# Mutating a minibinder against a VRR-NUC domain protein

The target is a VRR-NUC domain-containing protein from Nitrosomonadaceae.

Target sequence: MTVLRRAARVDANQSEIVEAFRKLGCSVLIISQLKNCCDLIVARGHTAAVEVKDGRLPPSKRQLTEGEMGFMHSWKGLYFIVESLDDVLRVVKELEA

Starting binder: SSELEAEVKELIKQIKSLIEIIKAELKAREKRGKEKGSSESTKILKKLVKALKKLLEALKKNPGDAEEIMEKFYELVREFLEVMQQ

The two are predicted to dock like this:
């Protein structure tokens, strides 16, 4: 599924990630609109906070912002950075454990 | 209007998802046998589920209120996040 290539590219990447989690049976809450939060809360038995980054960008362009870092340090449970659909499968496998 | 329909459908998914996420957290807390020092946060989570169910019912009854309901929903999301962060 191809979507717009600029601002919508980031949205489309997140959209694809959300859809994949949901198709794999996860509950997905999108909170990327909130300041200083991760992008998603994902649950399937266990709950995780998830940051979505564009895996096609260089590592220096995929680093956490100051607000994202604050959220990561304050979150008490599982935390993942997801950069691709392959990462979705990894996260789901960990949530099942 | 087709944009409104899509917006309402996504908001329904979001509300239902948070309800299920909170239920999973409540179940996990019960299994730990422990109110890990936090019976007050567990009470907050239970209140959030009730509030979210009321928002879901209101949205289904009057989809035209979607933007107002979305604002209330994100207030509840912030409360949930505060519980989960501390």
């Amino acid at each position: 599924m191809t979507v717009l290539r600029r601002a919508a590219r980031v949205d489309a990447n997140q959209s694809e990630i959300v859809e994949a989690f949901r198709k794999l049976g996860c509950s997905v809450l999108i909170i990327s609109q909130l300041k200083n939060c991760c992008d998603l809360i994902v649950a399937r038995g266990h709950t995780a906070a998830v940051e979505v980054k564009d895996g096609r960008l260089p590592p220096s362009k995929r680093q956490l912002t100051e607000g994202e870092m604050g959220f990561m340090h304050s979150w008490k449970g599982l935390y993942f950075i997801v950069e691709s659909l392959d990462d979705v499968l990894r996260v789901v496998k960990e949530l099942e454990a | 209007s087709s944009e409104l329909e899509a917006e309402v459908k996504e908001l329904i998914k979001q509300i239902k998802s948070l309800i299920e996420i909170i239920k999973a957290e409540l179940k996990a807390r019960e299994k730990r046998g422990k109110e890990k020092g936090s019976s007050e946060s567990t009470k907050i989570l239970k209140k959030l589920v009730k509030a979210l169910k009321k928002l879901l019912e209101a949205l289904k009854k009057n989809p035209g209120d979607a933007e107002e309901i979305m604002e209330k929903f994100y207030e509840l999301v912030r409360e949930f996040l505060e519980v989960m962060q501390q």

All structures and mutational effects described here are inferred from computer predictions, not measured.

## S17T and Q85S

Introducing S17T and Q85S is predicted to disfavor binding, so the starting binder remains the template, the best design so far. In helix 1, binder S17 hydrogen-bonds to the backbone of target V28; threonine touches that strand but loses the bond. In helix 3, shortening Q85 gives up a hydrogen bond to target S74 and contact with F71. Either loss could matter.

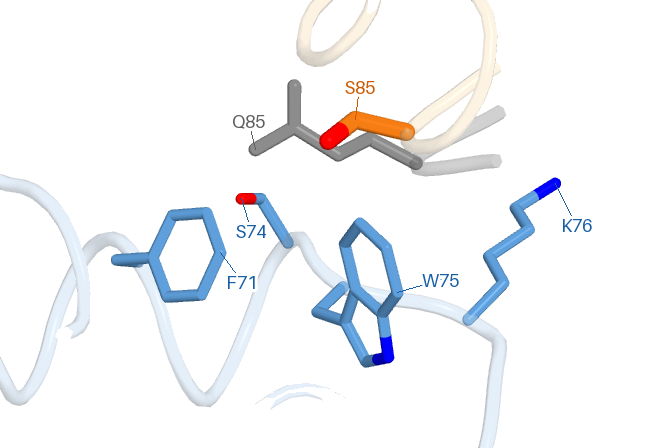
Q85S near target F71, S74 and W75, with the old side chain gray, the new one orange and target residues blue. In every panel, a dashed line is a polar contact in that particular model; some don't hold up in repeat predictions, and the text doesn't count them.

## F73P and Q85M

Compared with the template, the F73P/Q85M mutant ranks lower for predicted binding. Binder F73 rests against target L29, a contact that proline loses. Proline also lacks the backbone NH that helps hold a helix together. M85 still reaches target F71 and S74, but without glutamine's hydrogen bond.

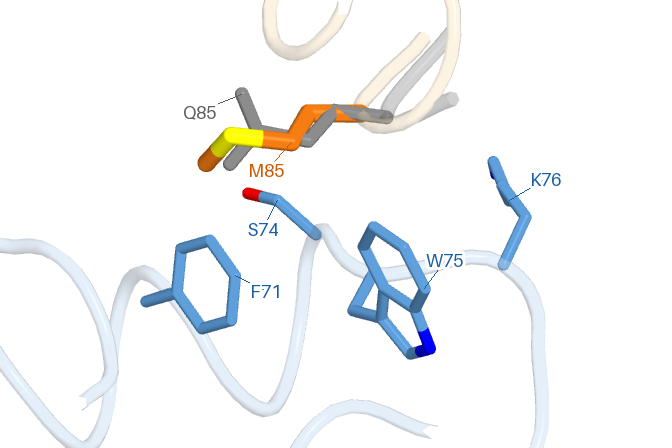
Q85M beside target F71, S74, W75 and K76.

## I21H and Q85F

The I21H/Q85F mutant is expected to engage the target far less strongly than the template does. No reliable bound arrangement emerges, so its contacts cannot be read. Binder I21 normally covers target strand residues S27, I41 and A43, a largely nonpolar patch that may suit a polar ring poorly. The bulk of F85 could also contribute.

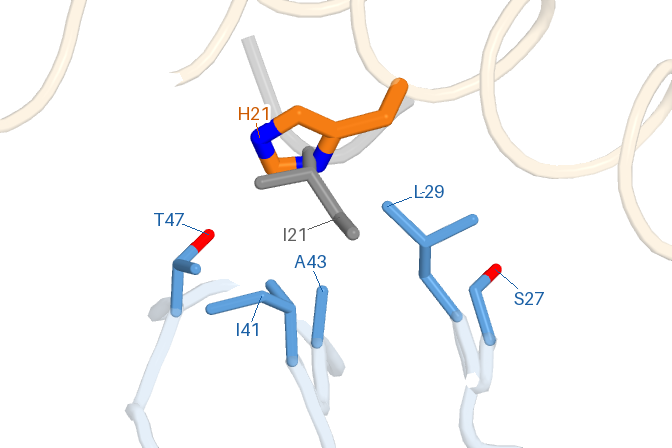
I21H with target S27, L29, I41, A43 and T47.

## F73Y and R78A

Together, F73Y and R78A strongly disfavor binding in the model. Binder Y73 only grazes target L29, and nearby V77 loses hold of the same leucine. Alanine at 78 gives up arginine's contact with target L34. Helix 3 thus loosens at two hydrophobic points, perhaps partly because tyrosine's hydroxyl is awkward to bury.

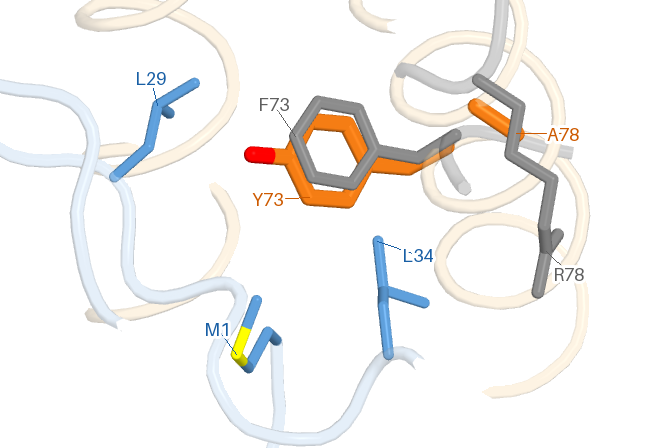
F73Y and R78A with target M1, L29 and L34.

## A24V and R78Y

Measured against the template's predicted binding, the A24V/R78Y mutant ranks higher. Binder A24 scarcely reaches target G45, whereas the larger valine nestles against A43, R44 and H46, plausibly filling unused space at the end of a strand. Y78 preserves the contact with target L34 using an aromatic ring. Although binder Q85 slips away from target F71, this mutant becomes the template.

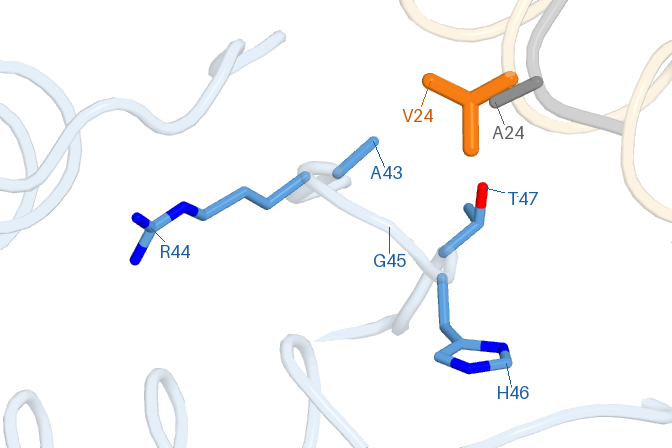
A24V beside the target segment from A43 to T47.

## L81I and Q85S

The L81I/Q85S mutant is predicted to engage the target more strongly than the template does. Locally, contacts shrink: binder I81 keeps target F71 but not I31 or I41, and S85 touches target S74 without a hydrogen bond.

The gains lie elsewhere. Binder E7 hydrogen-bonds to the backbone of target L4, A66 meets that same leucine, and E25 hydrogen-bonds to target T47. The binder may be settling differently on the surface. Q85S also appeared in a lower-ranked mutant, so its own effect is uncertain. Both mutations are carried into the new template.

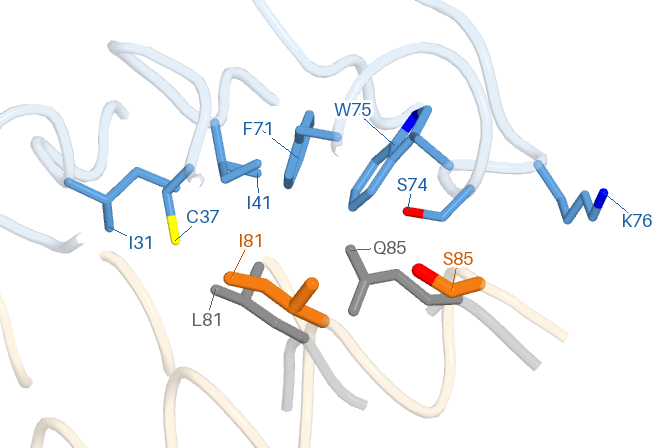
L81I and Q85S among target I31, I41, F71, S74 and W75.

## L4Y and E10R

Adding L4Y and E10R has a roughly neutral influence on predicted binding, and the template is retained. Binder position 4 touches target L4 as either leucine or tyrosine, while position 10 only skims the target with either charge. Binder E7 loses its backbone hydrogen bond and E67 its salt bridge to target R5, suggesting that these links are dispensable here.

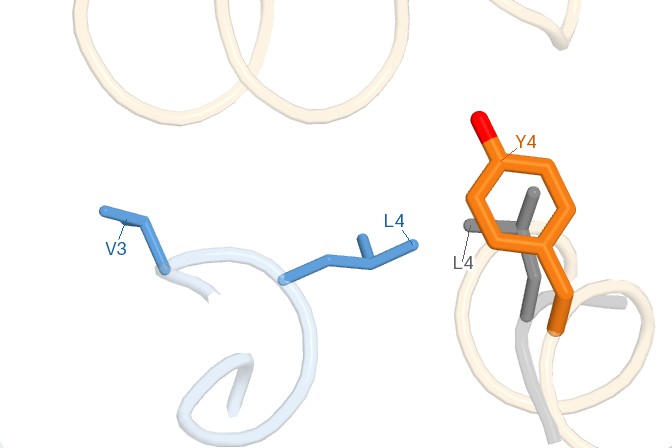
Binder mutation L4Y next to target V3 and L4.

## Q14F and Y78R

Set against the template, the Q14F/Y78R mutant ranks lower for predicted binding. Binder Q14 lies against target L29 and I30 and hydrogen-bonds to the I30 backbone. Phenylalanine cannot form that bond and retains only L29; binder S17 also loses its bond to target V28. R78 keeps tyrosine's hydrogen bond to the target K35 backbone but loses the packing against L34 and C37. Both mutations remove plausible anchors.

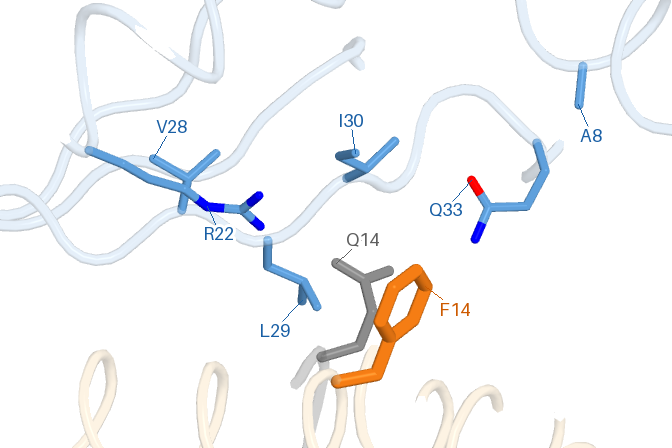
Q14F near target V28, L29, I30 and Q33.

## I21K and E67D

The I21K/E67D mutant is expected to bind far less strongly than the template, and the model cannot place it with confidence. Lysine brings a charge to the patch of target S27, L29, I41 and A43 that binder I21 covers. Shortening E67 might disturb its salt bridge to target R5, but L4Y/E10R lost that bridge without evident cost. Together with I21H, this suggests that position 21 needs a nonpolar side chain.

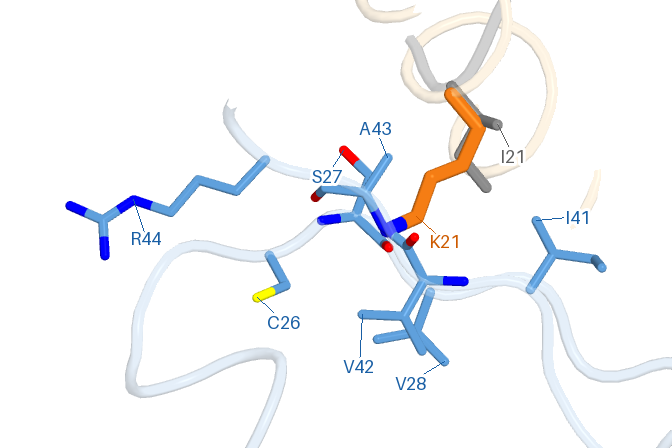
I21K, laid onto the earlier design's pose, near target S27, I41 and A43.

## E7R and L18V

The combination of E7R and L18V is predicted to disfavor binding. Binder E7 both touches target L4 and hydrogen-bonds to its backbone; arginine makes no lasting contact, perhaps repelled by the arginine-rich target N-terminus. V18 still meets target L29, although valine is shorter and less favorable in helices than leucine. Binder A66 and E67 also lose their links to the target's N-terminal loop.

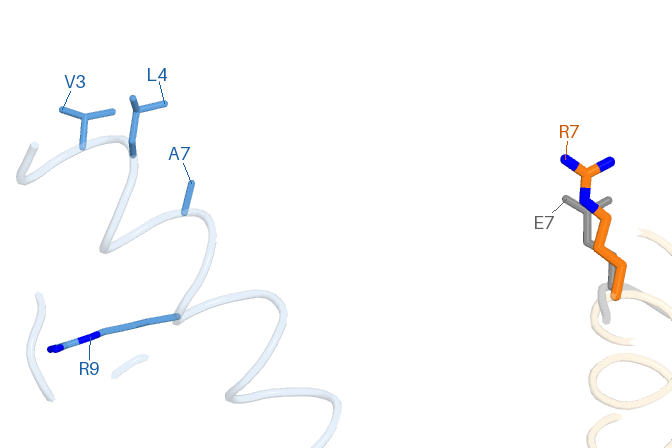
E7R with target V3, L4, A7 and R9.

## F73Y and F80T

Relative to the template, the F73Y/F80T mutant ranks far lower for predicted binding. Again binder Y73 hardly reaches target L29, and this time Q14 loses that leucine too. T80 abandons the light contacts of F80 with target I41, T47 and W75. New contacts from the binder to T47 and W75 do not compensate. Both mutants containing F73Y fall sharply, which casts suspicion on the hydroxyl without isolating it.

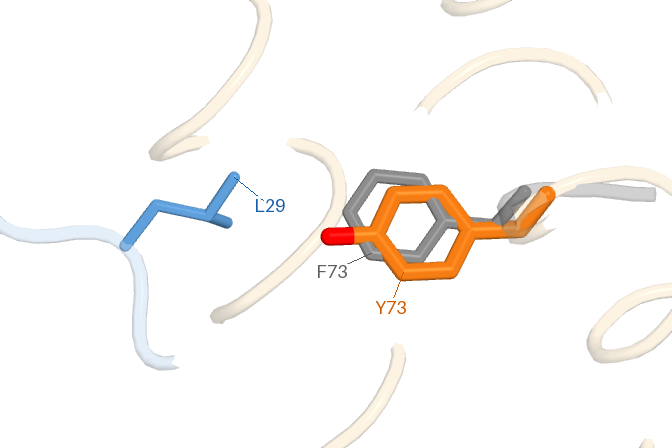
F73Y beside target L29.

## K53R and Y78R

The K53R/Y78R mutant is predicted to engage the target about as strongly as the template, which stays in place. Position 53, in binder helix 2, has no persistent target contact with either side chain. R78 only brushes target L34, K35 and C37, where tyrosine sits closely, yet little changes overall. By inference, Q14F is the likelier liability in Q14F/Y78R, and A24V may account for much of the gain from A24V/R78Y.

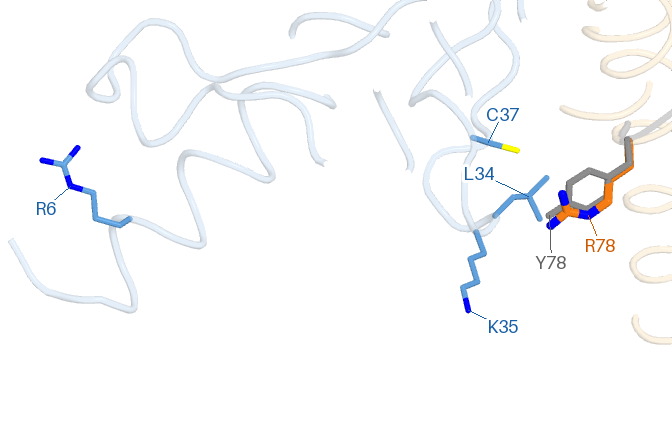
Y78R near target R6, L34, K35 and C37.

## M70F and S85D

In the model, M70F with S85D disfavors binding. Flexible binder M70 fits against target L4, R6 and A7; the rigid ring trades R6 for V3, while binder E7 and A66 lose links to target L4. D85 still touches target S74 but adds a negative charge near a helix C-terminus, where it is generally unfavorable. Either change could be responsible.

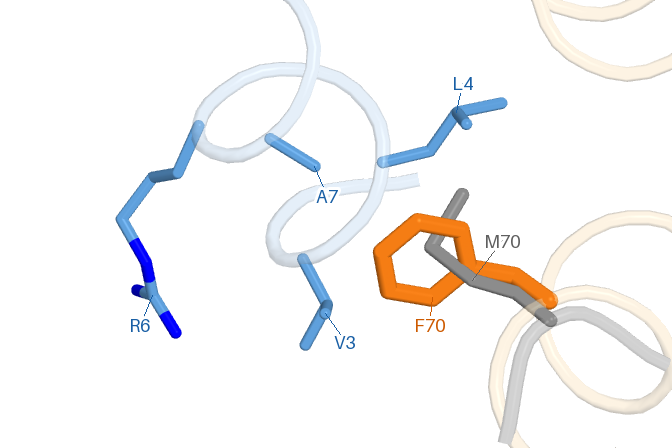
M70F against target V3, L4, R6 and A7.

## Q14L and M84W

Compared with the template, the Q14L/M84W mutant ranks lower for predicted binding. Leucine at binder position 14 loses the hydrogen bond to the target I30 backbone and only skims that strand. W84 keeps methionine's contact with target W75 and the backbone-to-backbone bond with K76, and adds T47 and G77, but binder V24 withdraws from target G45 and H46. As with Q14F, losing glutamine's polar anchor is a plausible cost.

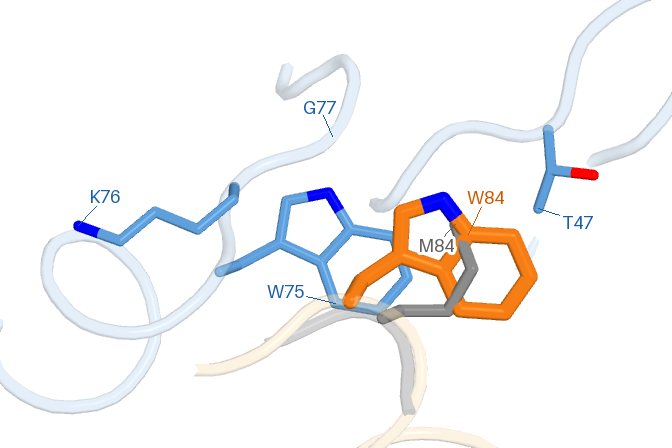
M84W among target T47, W75, K76 and G77.

## E10L and I81M

The E10L/I81M mutant is expected to engage the target less strongly than the template does. Leucine gives up the faint contacts of binder E10 with target A8 and I30. M81 reaches beyond target F71 to I31, I41 and W75, yet binder E25, A66 and E67 lose contacts elsewhere. This roughly reverses the pattern of L81I/Q85S and hints that a compact residue at 81 lets the whole binder sit better.

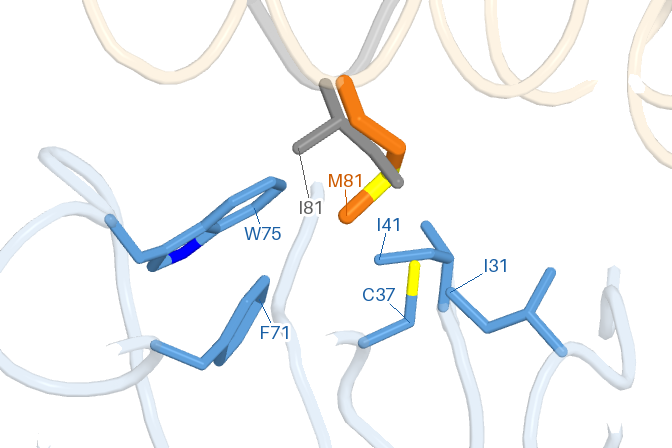
I81M among target I31, C37, I41, F71 and W75.

## E20K and A58R

Introducing E20K and A58R leaves predicted binding about the same, so neither is adopted. Binder position 20 only grazes target S27 with either charge, and position 58 in helix 2 stays clear of the interface. Contacts with the target N-terminus increase while binder E25 loses its bond to target T47, with no clear net effect.

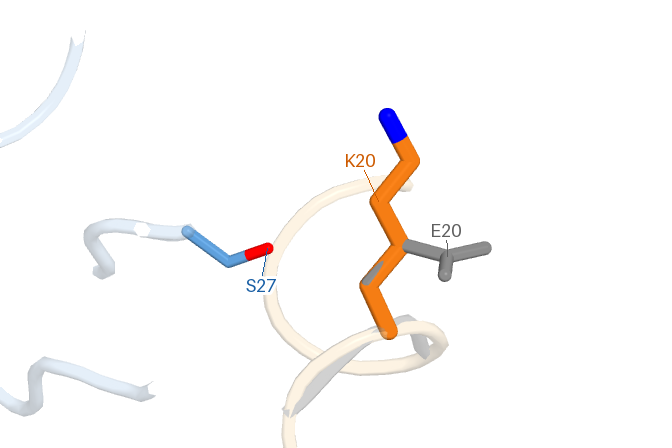
E20K next to target S27.

## E25P and Y74E

Against the template, the E25P/Y74E mutant ranks lower for predicted binding. Binder Y74 touches target R6, Q33 and L34 and hydrogen-bonds to both Q33 and the R6 backbone; glutamate retains only the L34 contact. P25 loses the hydrogen bond to target T47 and may distort helix 1, as neighboring V24 leaves target R44 and G45. Both are plausible costs.

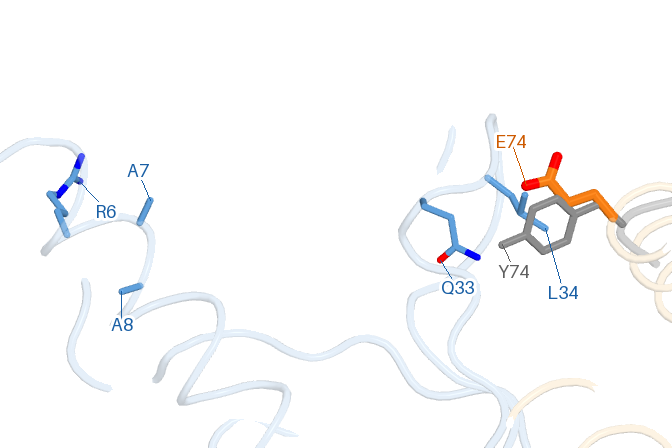
Y74E near target R6, Q33 and L34.

## The resulting design

The best design carries A24V, R78Y, L81I and Q85S. Its predicted binding ranks far above that of the starting binder, and its interface is modelled with confidence.

Final binder: SSELEAEVKELIKQIKSLIEIIKVELKAREKRGKEKGSSESTKILKKLVKALKKLLEALKKNPGDAEEIMEKFYELVYEFIEVMSQ

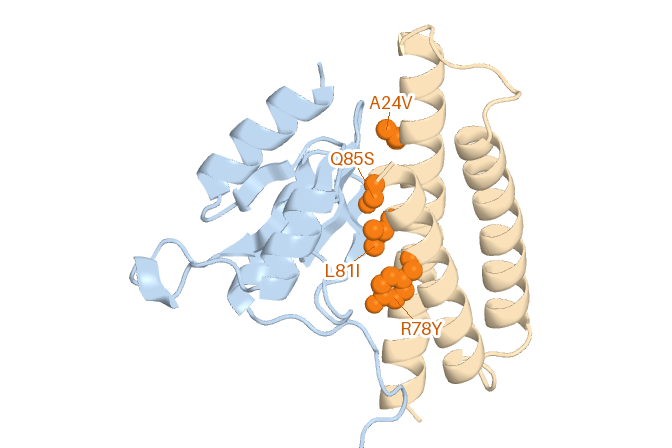
The final complex, with the target pale blue, the binder pale orange and side chains that differ from the start shown as orange spheres.

## What this target wants from a binder

The predictions favor two helices laid across the target's hydrophobic strand surface, although paired mutations make each single-position preference an inference. Binder I21 covers target L29, I41 and A43, while L18, F73 and V77 also gather around L29. Valine suits position 24, beside target A43 to H46. Toward the end of helix 3, the favored combination is compact I81 against target F71, M84 against W75 and small S85 against S74.

Polar side chains are favored where they can reach the target backbone: binder Q14 to I30, S17 to V28, and Y74 to R6. Tyrosine at 78 fits the target loop around L34, though arginine appears tolerable. Binder M70 and E7 engage the target's N-terminal loop, whereas positions 10, 20, 53 and 58 accept the charged replacements tried.

The predictions argue against polar or charged residues at 21, tyrosine at 73, hydrophobic replacements for Q14, and proline in the contacting helices. Added bulk at 70, 81 or 84 also accompanies weaker predicted binding, so a side chain is best judged by how the whole interface responds to it.